A helical minibinder against a Larsenimonas FadR/GntR family regulator

The binder covered a largely helical surface of a FadR/GntR family transcriptional regulator from Larsenimonas, where aromatic and aliphatic side chains lay among charged ones and loops lined the edge. The binder was a 68-residue minibinder that met this surface with two helices. All structures and binding effects described here came from computation, and none was measured.

Target sequence: MAGAQNRDDLLEKLAGAIFDGTYPPGSFLPREIDICSTHQVSRSTARSALQTLVDTGILVRISGQGTRVRAPSEWQLLDPRVTHWLTHYTEASAFYMDDLLRFRESVEPFVTMEAATHATAEDLVAIERALGGMAATIDAPDHHCQGASHDEYDVAFHEAVYAATHNVIWTQLSHMLKPIIHAQVARTRRSVEAMRESVGCHRRVMEAIRRQERSEACEAARELLSHTAEDLRDGPGASLE

Starting binder sequence: NEYKELIKEMKSVLKHFKKQYKKYKKSGGSSSSIFVKFYKNLIPLLKLALKEVEKEYKKEKKEEKKKQ

The two are predicted to dock like this:
Amino acid sequence: MAGAQNRDDLLEKLAGAIFDGTYPPGSFLPREIDICSTHQVSRSTARSALQTLVDTGILVRISGQGTRVRAPSEWQLLDPRVTHWLTHYTEASAFYMDDLLRFRESVEPFVTMEAATHATAEDLVAIERALGGMAATIDAPDHHCQGASHDEYDVAFHEAVYAATHNVIWTQLSHMLKPIIHAQVARTRRSVEAMRESVGCHRRVMEAIRRQERSEACEAARELLSHTAEDLRDGPGASLE
Amino acid sequence: NEYKELIKEMKSVLKHFKKQYKKYKKSGGSSSSIFVKFYKNLIPLLKLALKEVEKEYKKEKKEEKKKQ
Repeated sequence: MAGAQNRDDLLEKLAGAIFDGTYPPGSFLPREIDICSTHQVSRSTARSALQTLVDTGILVRISGQGTRVRAPSEWQLLDPRVTHWLTHYTEASAFYMDDLLRFRESVEPFVTMEAATHATAEDLVAIERALGGMAATIDAPDHHCQGASHDEYDVAFHEAVYAATHNVIWTQLSHMLKPIIHAQVARTRRSVEAMRESVGCHRRVMEAIRRQERSEACEAARELLSHTAEDLRDGPGASLE
Repeated sequence: NEYKELIKEMKSVLKHFKKQYKKYKKSGGSSSSIFVKFYKNLIPLLKLALKEVEKEYKKEKKEEKKKQ
């Protein structure tokens, strides 16, 4: 009986090795039996992890030879799992961060306006809880509070805003963007002052939604994303100073 | 008014993505193929988002006409 955690752990290790260049495009991974031996997992666990990489277009099975890393042009780059691996294990993340931020800047002001119109009381609780977690983590040990990090609360805030639109287009988009938002937040400036400024921008968004003020929601979202863009340029992100 | 600015900005980003798509498709090579696929996937999503904004703008204009 293979555990889901064993499969997920193996999947992350194999993906990390592909994306960091240990197994470059065109090369073969170890055989399935050798993966089982090396990682101390069942055959079904190894097959499941490999199948996920095949399903995302990263690997192809070649009968009698094993599993080969496909050319990156064949990868499903908007699959949340591929986006996660690409942003965590490669130096190509600057390309994704810049144009994905442009995408967010173009759509999220409208998403926030729609949230201001459609948010329920339950939605407001979720947004306020996420904001509260962001604020509480600034001065907390390791920026953690109640089992979640500042960055996890920031991601939760944005997901809650998309959910508050009650429109499947925006909620599905948020699922695709979640790993990207996480990667962008993780690269922002980490000073207490910068984090407080960020919380202030998020609070302005939450207040606009709570007051059902569409025009203020639009402007608050623009300000938040402009601040994120500045933080990404100045943070530990894609380029070294 | 803000709808007009939103539509203008989304169209600008869409134009940028189409330009990047053409640039990388013309270049060829395996690295360019990743970027081609990236923009090929994002362009329809942004077009869908643009349609949603335009739909809401039409509603707002219609409701302004009914104002008494």

Each variant was made from, and compared with, the parent sequence, meaning the best design up to that point. Substitutions always refer to the binder.

Variant 1. Glu52 to Arg with Glu56 to Phe, both in the second helix, was predicted to impair binding severely. Glu52 had hydrogen-bonded to target Asn167 and rested against Ile169 and Trp170, while Glu56 had lain against target Phe110, near the like charge of Glu114. The variant could not be placed reliably on the target, so its contacts were unknown, and neither substitution could be singled out.

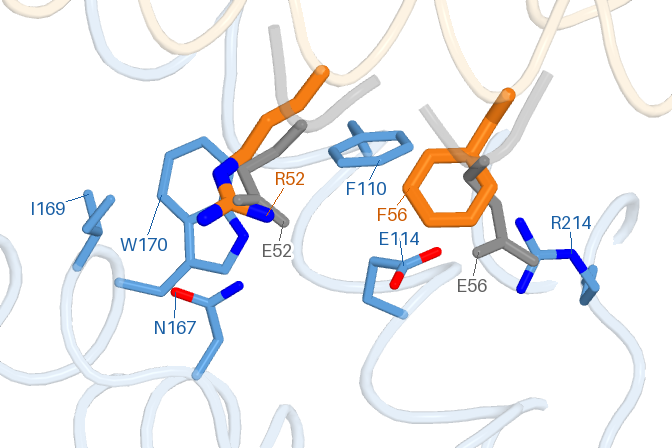
Glu52 to Arg and Glu56 to Phe near target Phe110, Glu114, Asn167, Ile169 and Trp170, with old side chains in gray, new ones in orange and target residues in blue. Here and below, any dashes link polar atoms that lie close in one sampled model; only those that persist from model to model count as bonds in the text.

Variant 2. Tyr39 to Ile, in the second helix, was predicted to be damaging. The tyrosine had lain against target Phe95 and Asp99 and hydrogen-bonded to the latter, whereas isoleucine only grazed Asp99. The shorter, nonpolar side chain probably lacked both the reach and the hydrogen-bond donor that this site favored.

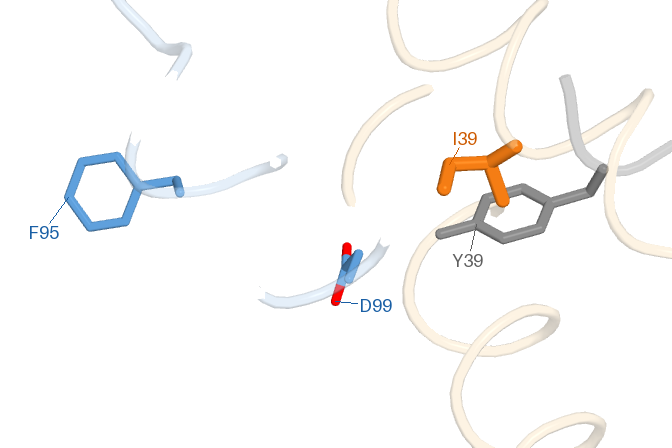
Tyr39 to Ile beside target Phe95 and Asp99.

Variant 3. For Tyr39 to Phe, the prediction was a large loss of binding. Although only the hydroxyl was removed, the ring kept no consistent contact with the target, and binder Phe35 and Phe38 lost their contacts with target Phe95 and Asp99, respectively. This suggested that the hydrogen bond to Asp99 held the ring in place. The contacts did not explain why phenylalanine fared worse than isoleucine.

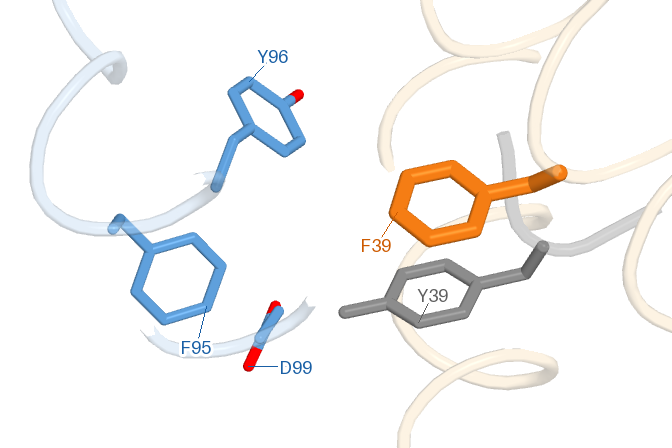
Tyr39 to Phe near target Phe95, Tyr96 and Asp99.

Variant 4. Val13 to Phe in the first helix, combined with Asn41 to Gln in the second, was predicted to be highly damaging. Phe13 kept the valine's contacts with target Arg102 and Ser106 and also reached Phe103, but Gln41 only brushed target Leu78, against which the asparagine had rested. The hydrogen bond from binder Glu52 to target Asn167 also disappeared. The bulky ring may have displaced the helices, although the longer amide could equally have been responsible.

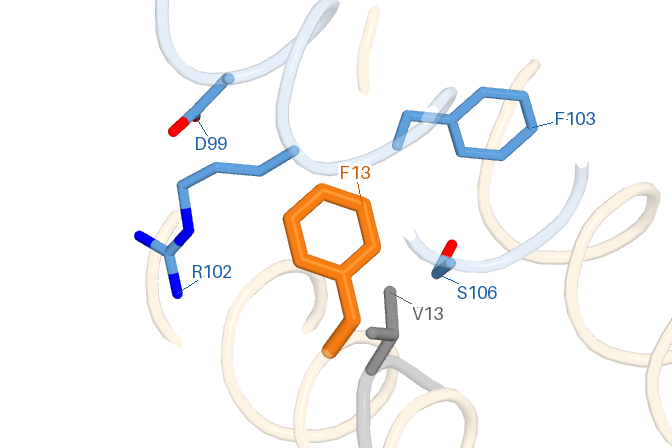
Val13 to Phe among target Asp99, Arg102, Phe103 and Ser106.

Variant 5. Asn41 to Asp and Leu45 to Tyr were together predicted to be tolerated, and the parent sequence was retained. Asp41, similar in shape to asparagine, stayed against target Leu78. Tyr45, one turn along the second helix, kept the leucine's contact with target Met176 and exchanged Phe103 for Leu173, so this hydrophobic patch appeared to have room for a ring. The Glu52 hydrogen bond to target Asn167 was again lost, here without a net cost.

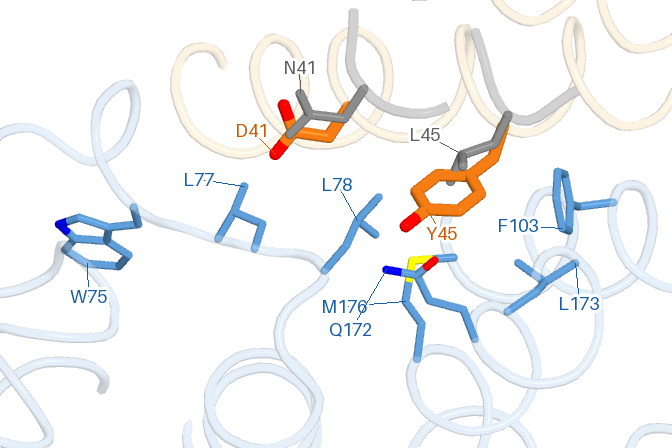
Asn41 to Asp and Leu45 to Tyr near target Leu78, Phe103, Leu173 and Met176.

Variant 6. Leu6 to Glu with Glu52 to Phe was predicted to impair binding sharply. Leu6, in the first helix, had covered target Pro109 and Phe110, and Glu52 had supplied the hydrogen bond to target Asn167. No dependable model of the complex emerged. Placing a charge on a nonpolar patch and removing a polar contact were both plausible causes.

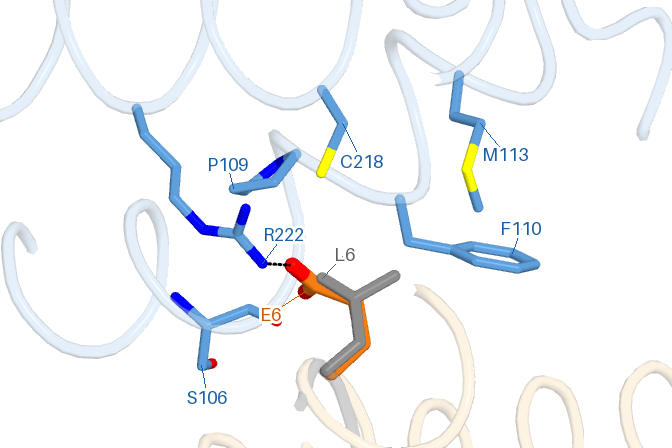
Leu6 to Glu near target Pro109, Phe110 and Met113.

Variant 7. Ser33 to Gly made no appreciable difference to predicted binding and was not carried forward. Both residues made only marginal contact with target Ser73, consistent with a peripheral position early in the second helix where the side chain contributed little.

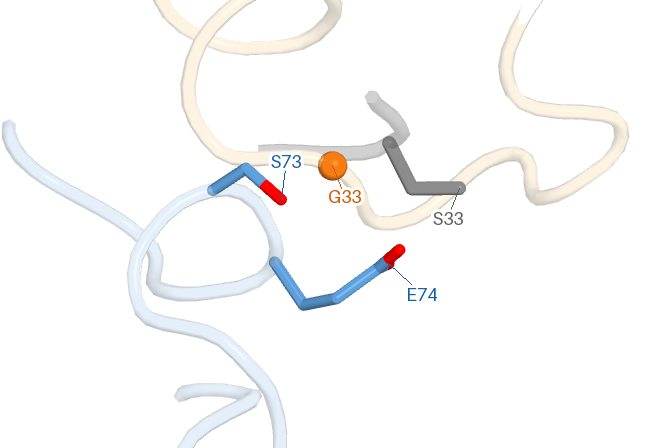
Ser33 to Gly near target Ser73 and Glu74, with the old binder superimposed on the new model.

Variant 8. His16 to Ala and Gln20 to Phe, on successive turns of the first helix, were predicted to be very damaging as a pair. His16 had hydrogen-bonded to target Asp99 and leaned on Arg102, and alanine maintained neither contact. Phe20, like the glutamine, scarcely reached Asp99. Binder Leu45 also lost target Phe103 and Met176. Removal of the histidine was the more obvious explanation, but it was not tested alone.

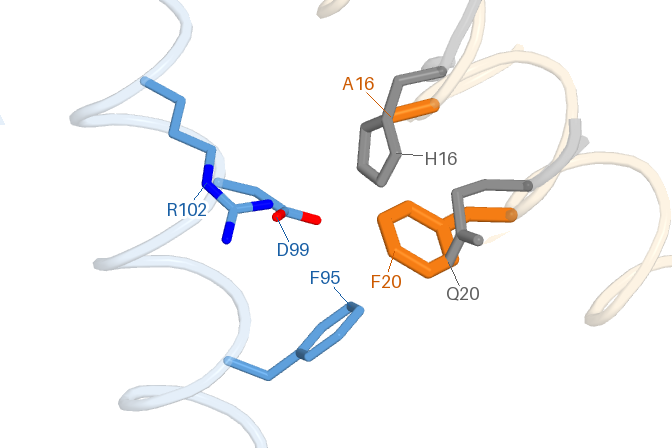
His16 to Ala and Gln20 to Phe near target Phe95, Asp99 and Arg102.

Variant 9. Leu6 to Ile was predicted to improve binding, and this variant became the parent sequence. Isoleucine remained against target Phe110, though not Pro109 in this model, and binder Val53 gained a contact with target Trp170. Moving the branch point closer to the backbone preserved the hydrophobic character and may have let both helices settle better around these aromatic residues.

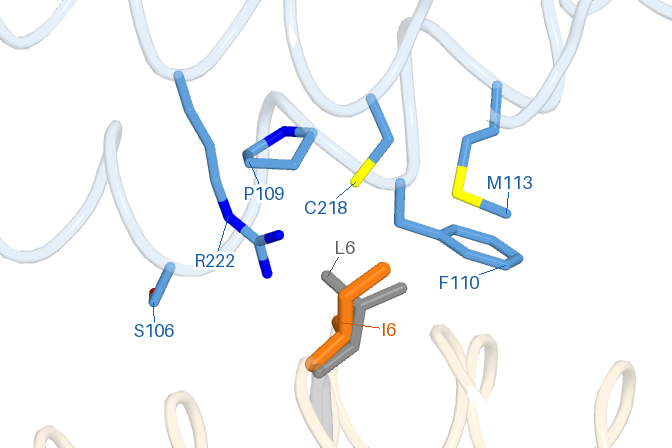
Leu6 to Ile near target Pro109, Phe110 and Met113.

Variant 10. Glu2 to Pro was predicted to be tolerated but offered no gain, so it was not kept. Proline still touched target Met113 and gave up the glutamate's hydrogen bond to Ser215. That bond was apparently dispensable, and proline is generally accommodated at the start of a helix.

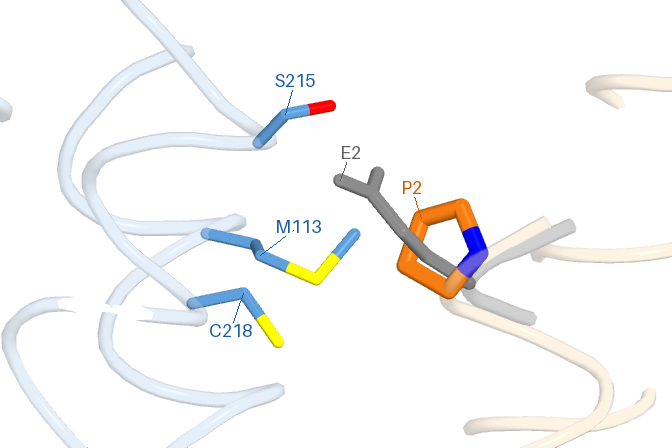
Glu2 to Pro near target Met113, Ser215 and Cys218.

Variant 11. Tyr3 to Arg together with Val13 to Leu was predicted to weaken binding greatly. Tyr3, early in the first helix, had rested on target Phe110 and hydrogen-bonded to Arg214. Arginine kept Phe110, reached Met113 and formed a salt bridge with Glu114, but placed its positive charge close to that of Arg214. Leu13 retained target Arg102 and traded Ser106 for Phe103. Charge repulsion or crowding at position 13 could have outweighed the new salt bridge.

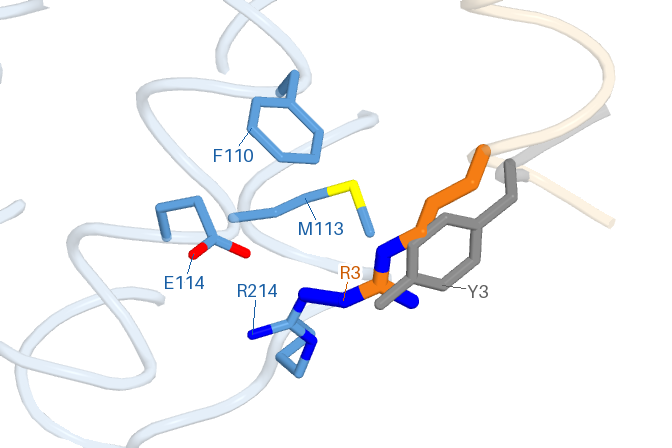
Tyr3 to Arg among target Phe110, Met113, Glu114 and Arg214.

Variant 12. Leu48 to Val, in the second helix, left predicted binding essentially unchanged and was not adopted. Both side chains met target Ile169, suggesting that a smaller aliphatic group sufficed for this contact.

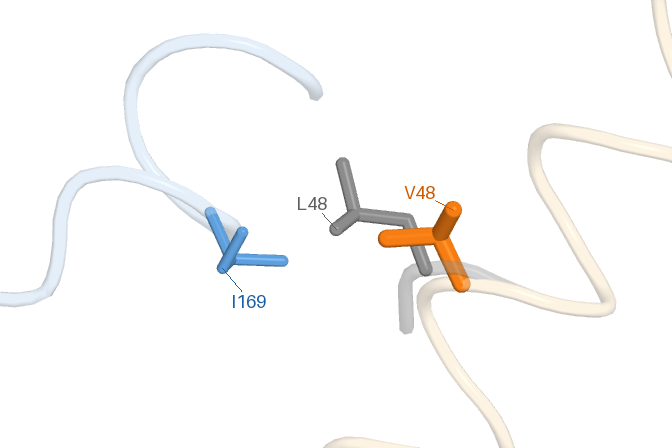
Leu48 to Val beside target Ile169.

Variant 13. Phe35 to Arg with Asn41 to Asp was predicted to be advantageous, and both entered the parent sequence. Arg35, in the second helix, lost the phenylalanine's contact with target Ala92 but stayed against Phe95 and Tyr96, and Asp41 remained on target Leu78. Nearby, binder Lys37, Phe38 and Leu45 gained contacts with target Pro72, Leu86 and Leu173, respectively. Arginine can lay its long chain and flat, charged end against aromatic rings, which may have suited this site. Asp41 had previously been part of a neutral pair, but neither substitution was tested alone, so the gain belonged to the combination.

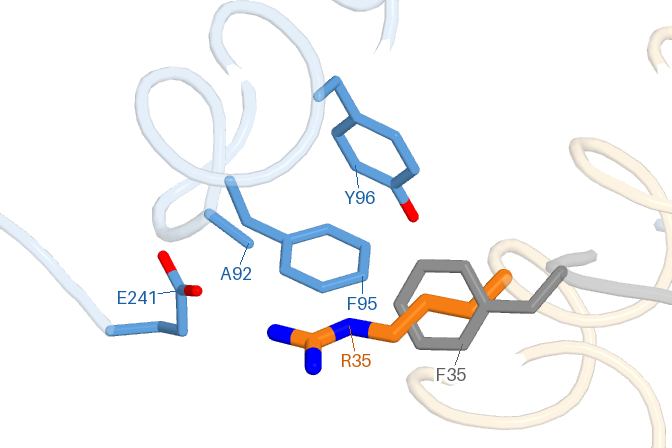
Phe35 to Arg near target Ala92, Phe95, Tyr96 and Glu241.

Variant 14. Gln20 to Met and Ser33 to Leu were jointly predicted to be neutral, leaving the parent sequence in place. Met20, like the glutamine, only skimmed target Asp99, and Leu33 touched target Pro72 as the serine did in this parent. Added hydrophobicity at these edge positions appeared to find no new partner.

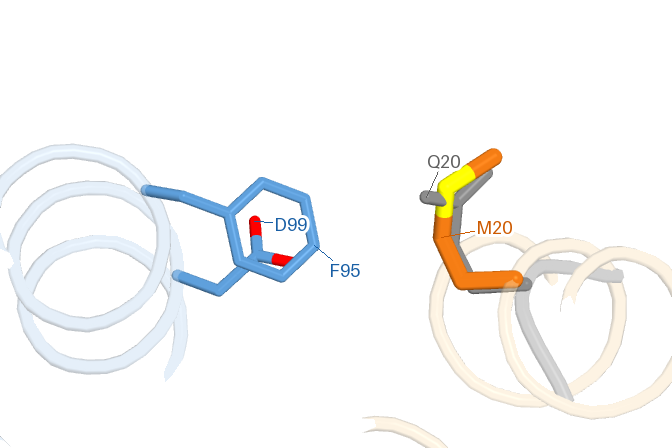
Gln20 to Met near target Phe95 and Asp99.

Variant 15. Glu2 to Phe with Arg35 to Gln was predicted to impair binding. Phe2 contacted target Met113, Ser215 and Cys218 but could not hydrogen-bond to Ser215. Gln35 had no lasting contact with the target, giving up Phe95 and Tyr96, and binder Phe38 lost target Leu86. Since proline had been tolerated at position 2 without the hydrogen bond, the loss at position 35 was the likelier cause, although an effect of the bulky Phe2 was not excluded.

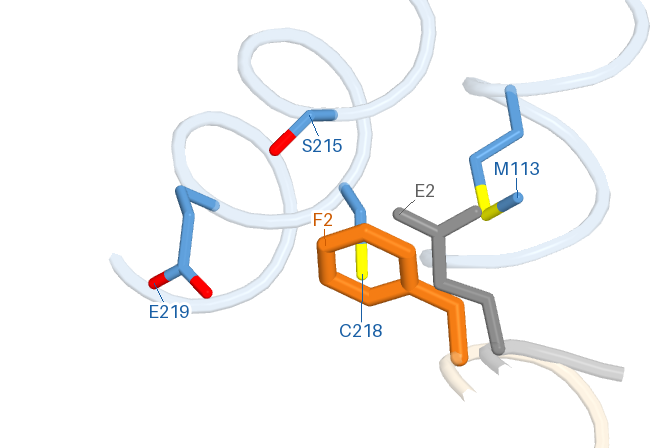
Glu2 to Phe near target Met113, Ser215, Cys218 and Glu219.

Variant 16. Tyr39 to Arg was predicted to be severely damaging. Arginine formed a salt bridge with target Asp99 but abandoned Phe95. Binder His16 also lost its hydrogen bond to Asp99, and binder Tyr24 lost Phe95. Together with the isoleucine and phenylalanine variants, this suggested that the site needed both a ring and a hydroxyl, and that charge pairing could not replace them.

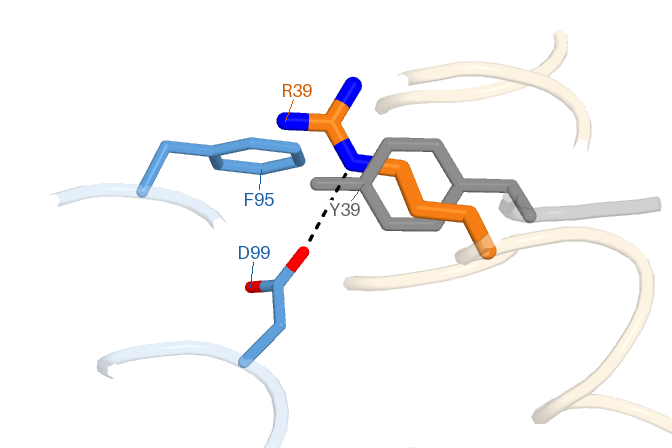
Tyr39 to Arg beside target Phe95 and Asp99.

Variant 17. Ile6 to Gln with Leu42 to Val produced a large drop in predicted binding. In this parent, Ile6 touched both target Pro109 and Phe110, and glutamine kept only Phe110. Val42, in the second helix, still met target Phe103, but binder Tyr24, Arg35 and Phe38 lost target Phe95, Tyr96 and Leu86, respectively. A polar group on the hydrophobic patch, a shorter side chain against Phe103, or both may have loosened the fit.

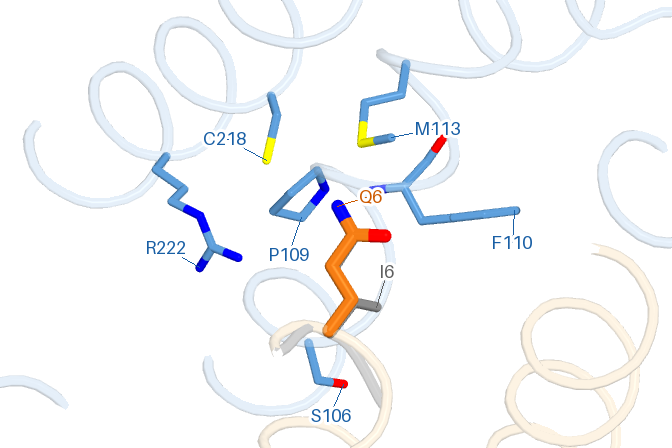
Ile6 to Gln near target Pro109, Phe110 and Met113.

The best design overall was variant 13, which carried Leu6 to Ile, Phe35 to Arg and Asn41 to Asp. It was predicted to bind far better than the starting design, and its interface was modelled with confidence.

Final binder sequence: NEYKEIIKEMKSVLKHFKKQYKKYKKSGGSSSSIRVKFYKDLIPLLKLALKEVEKEYKKEKKEEKKKQ

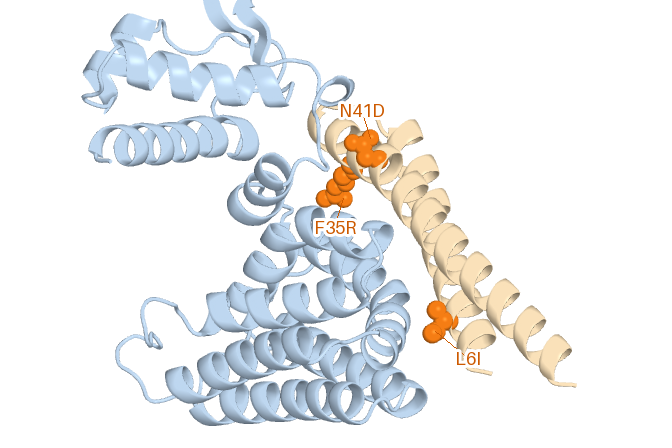
The final complex, with the target in pale blue, the binder in pale orange and the side chains that differ from the start as orange spheres.

The predictions favored a hydrophobic binder face secured by well-placed polar groups. The clearest preference was for tyrosine at binder position 39, with its ring against target Phe95 and its hydroxyl bonded to Asp99. Isoleucine was preferred to leucine at position 6, against target Phe110, and Arg35 along target Phe95 and Tyr96 was favored in combination with Asp41. Binder Phe17, Leu42, Leu45 and Leu46 covered target Phe103, while Phe38 lay against target Leu86, Tyr96 and Leu100. Paired substitutions also supported, less directly, keeping a small Val13 and the hydrogen-bonding Tyr3, His16 and Glu52, which faced target Arg214, Asp99 and Asn167, respectively.

Binder positions 2, 20, 33, 45 and 48 each accepted at least one alternative without predicted gain. The predictions argued against replacing Tyr39 and, on the evidence of pairs, against polar residues at position 6, larger ones at 13, glutamine at 35 and positive charge near target Arg214. New salt bridges did not rescue variants that disturbed the surrounding fit.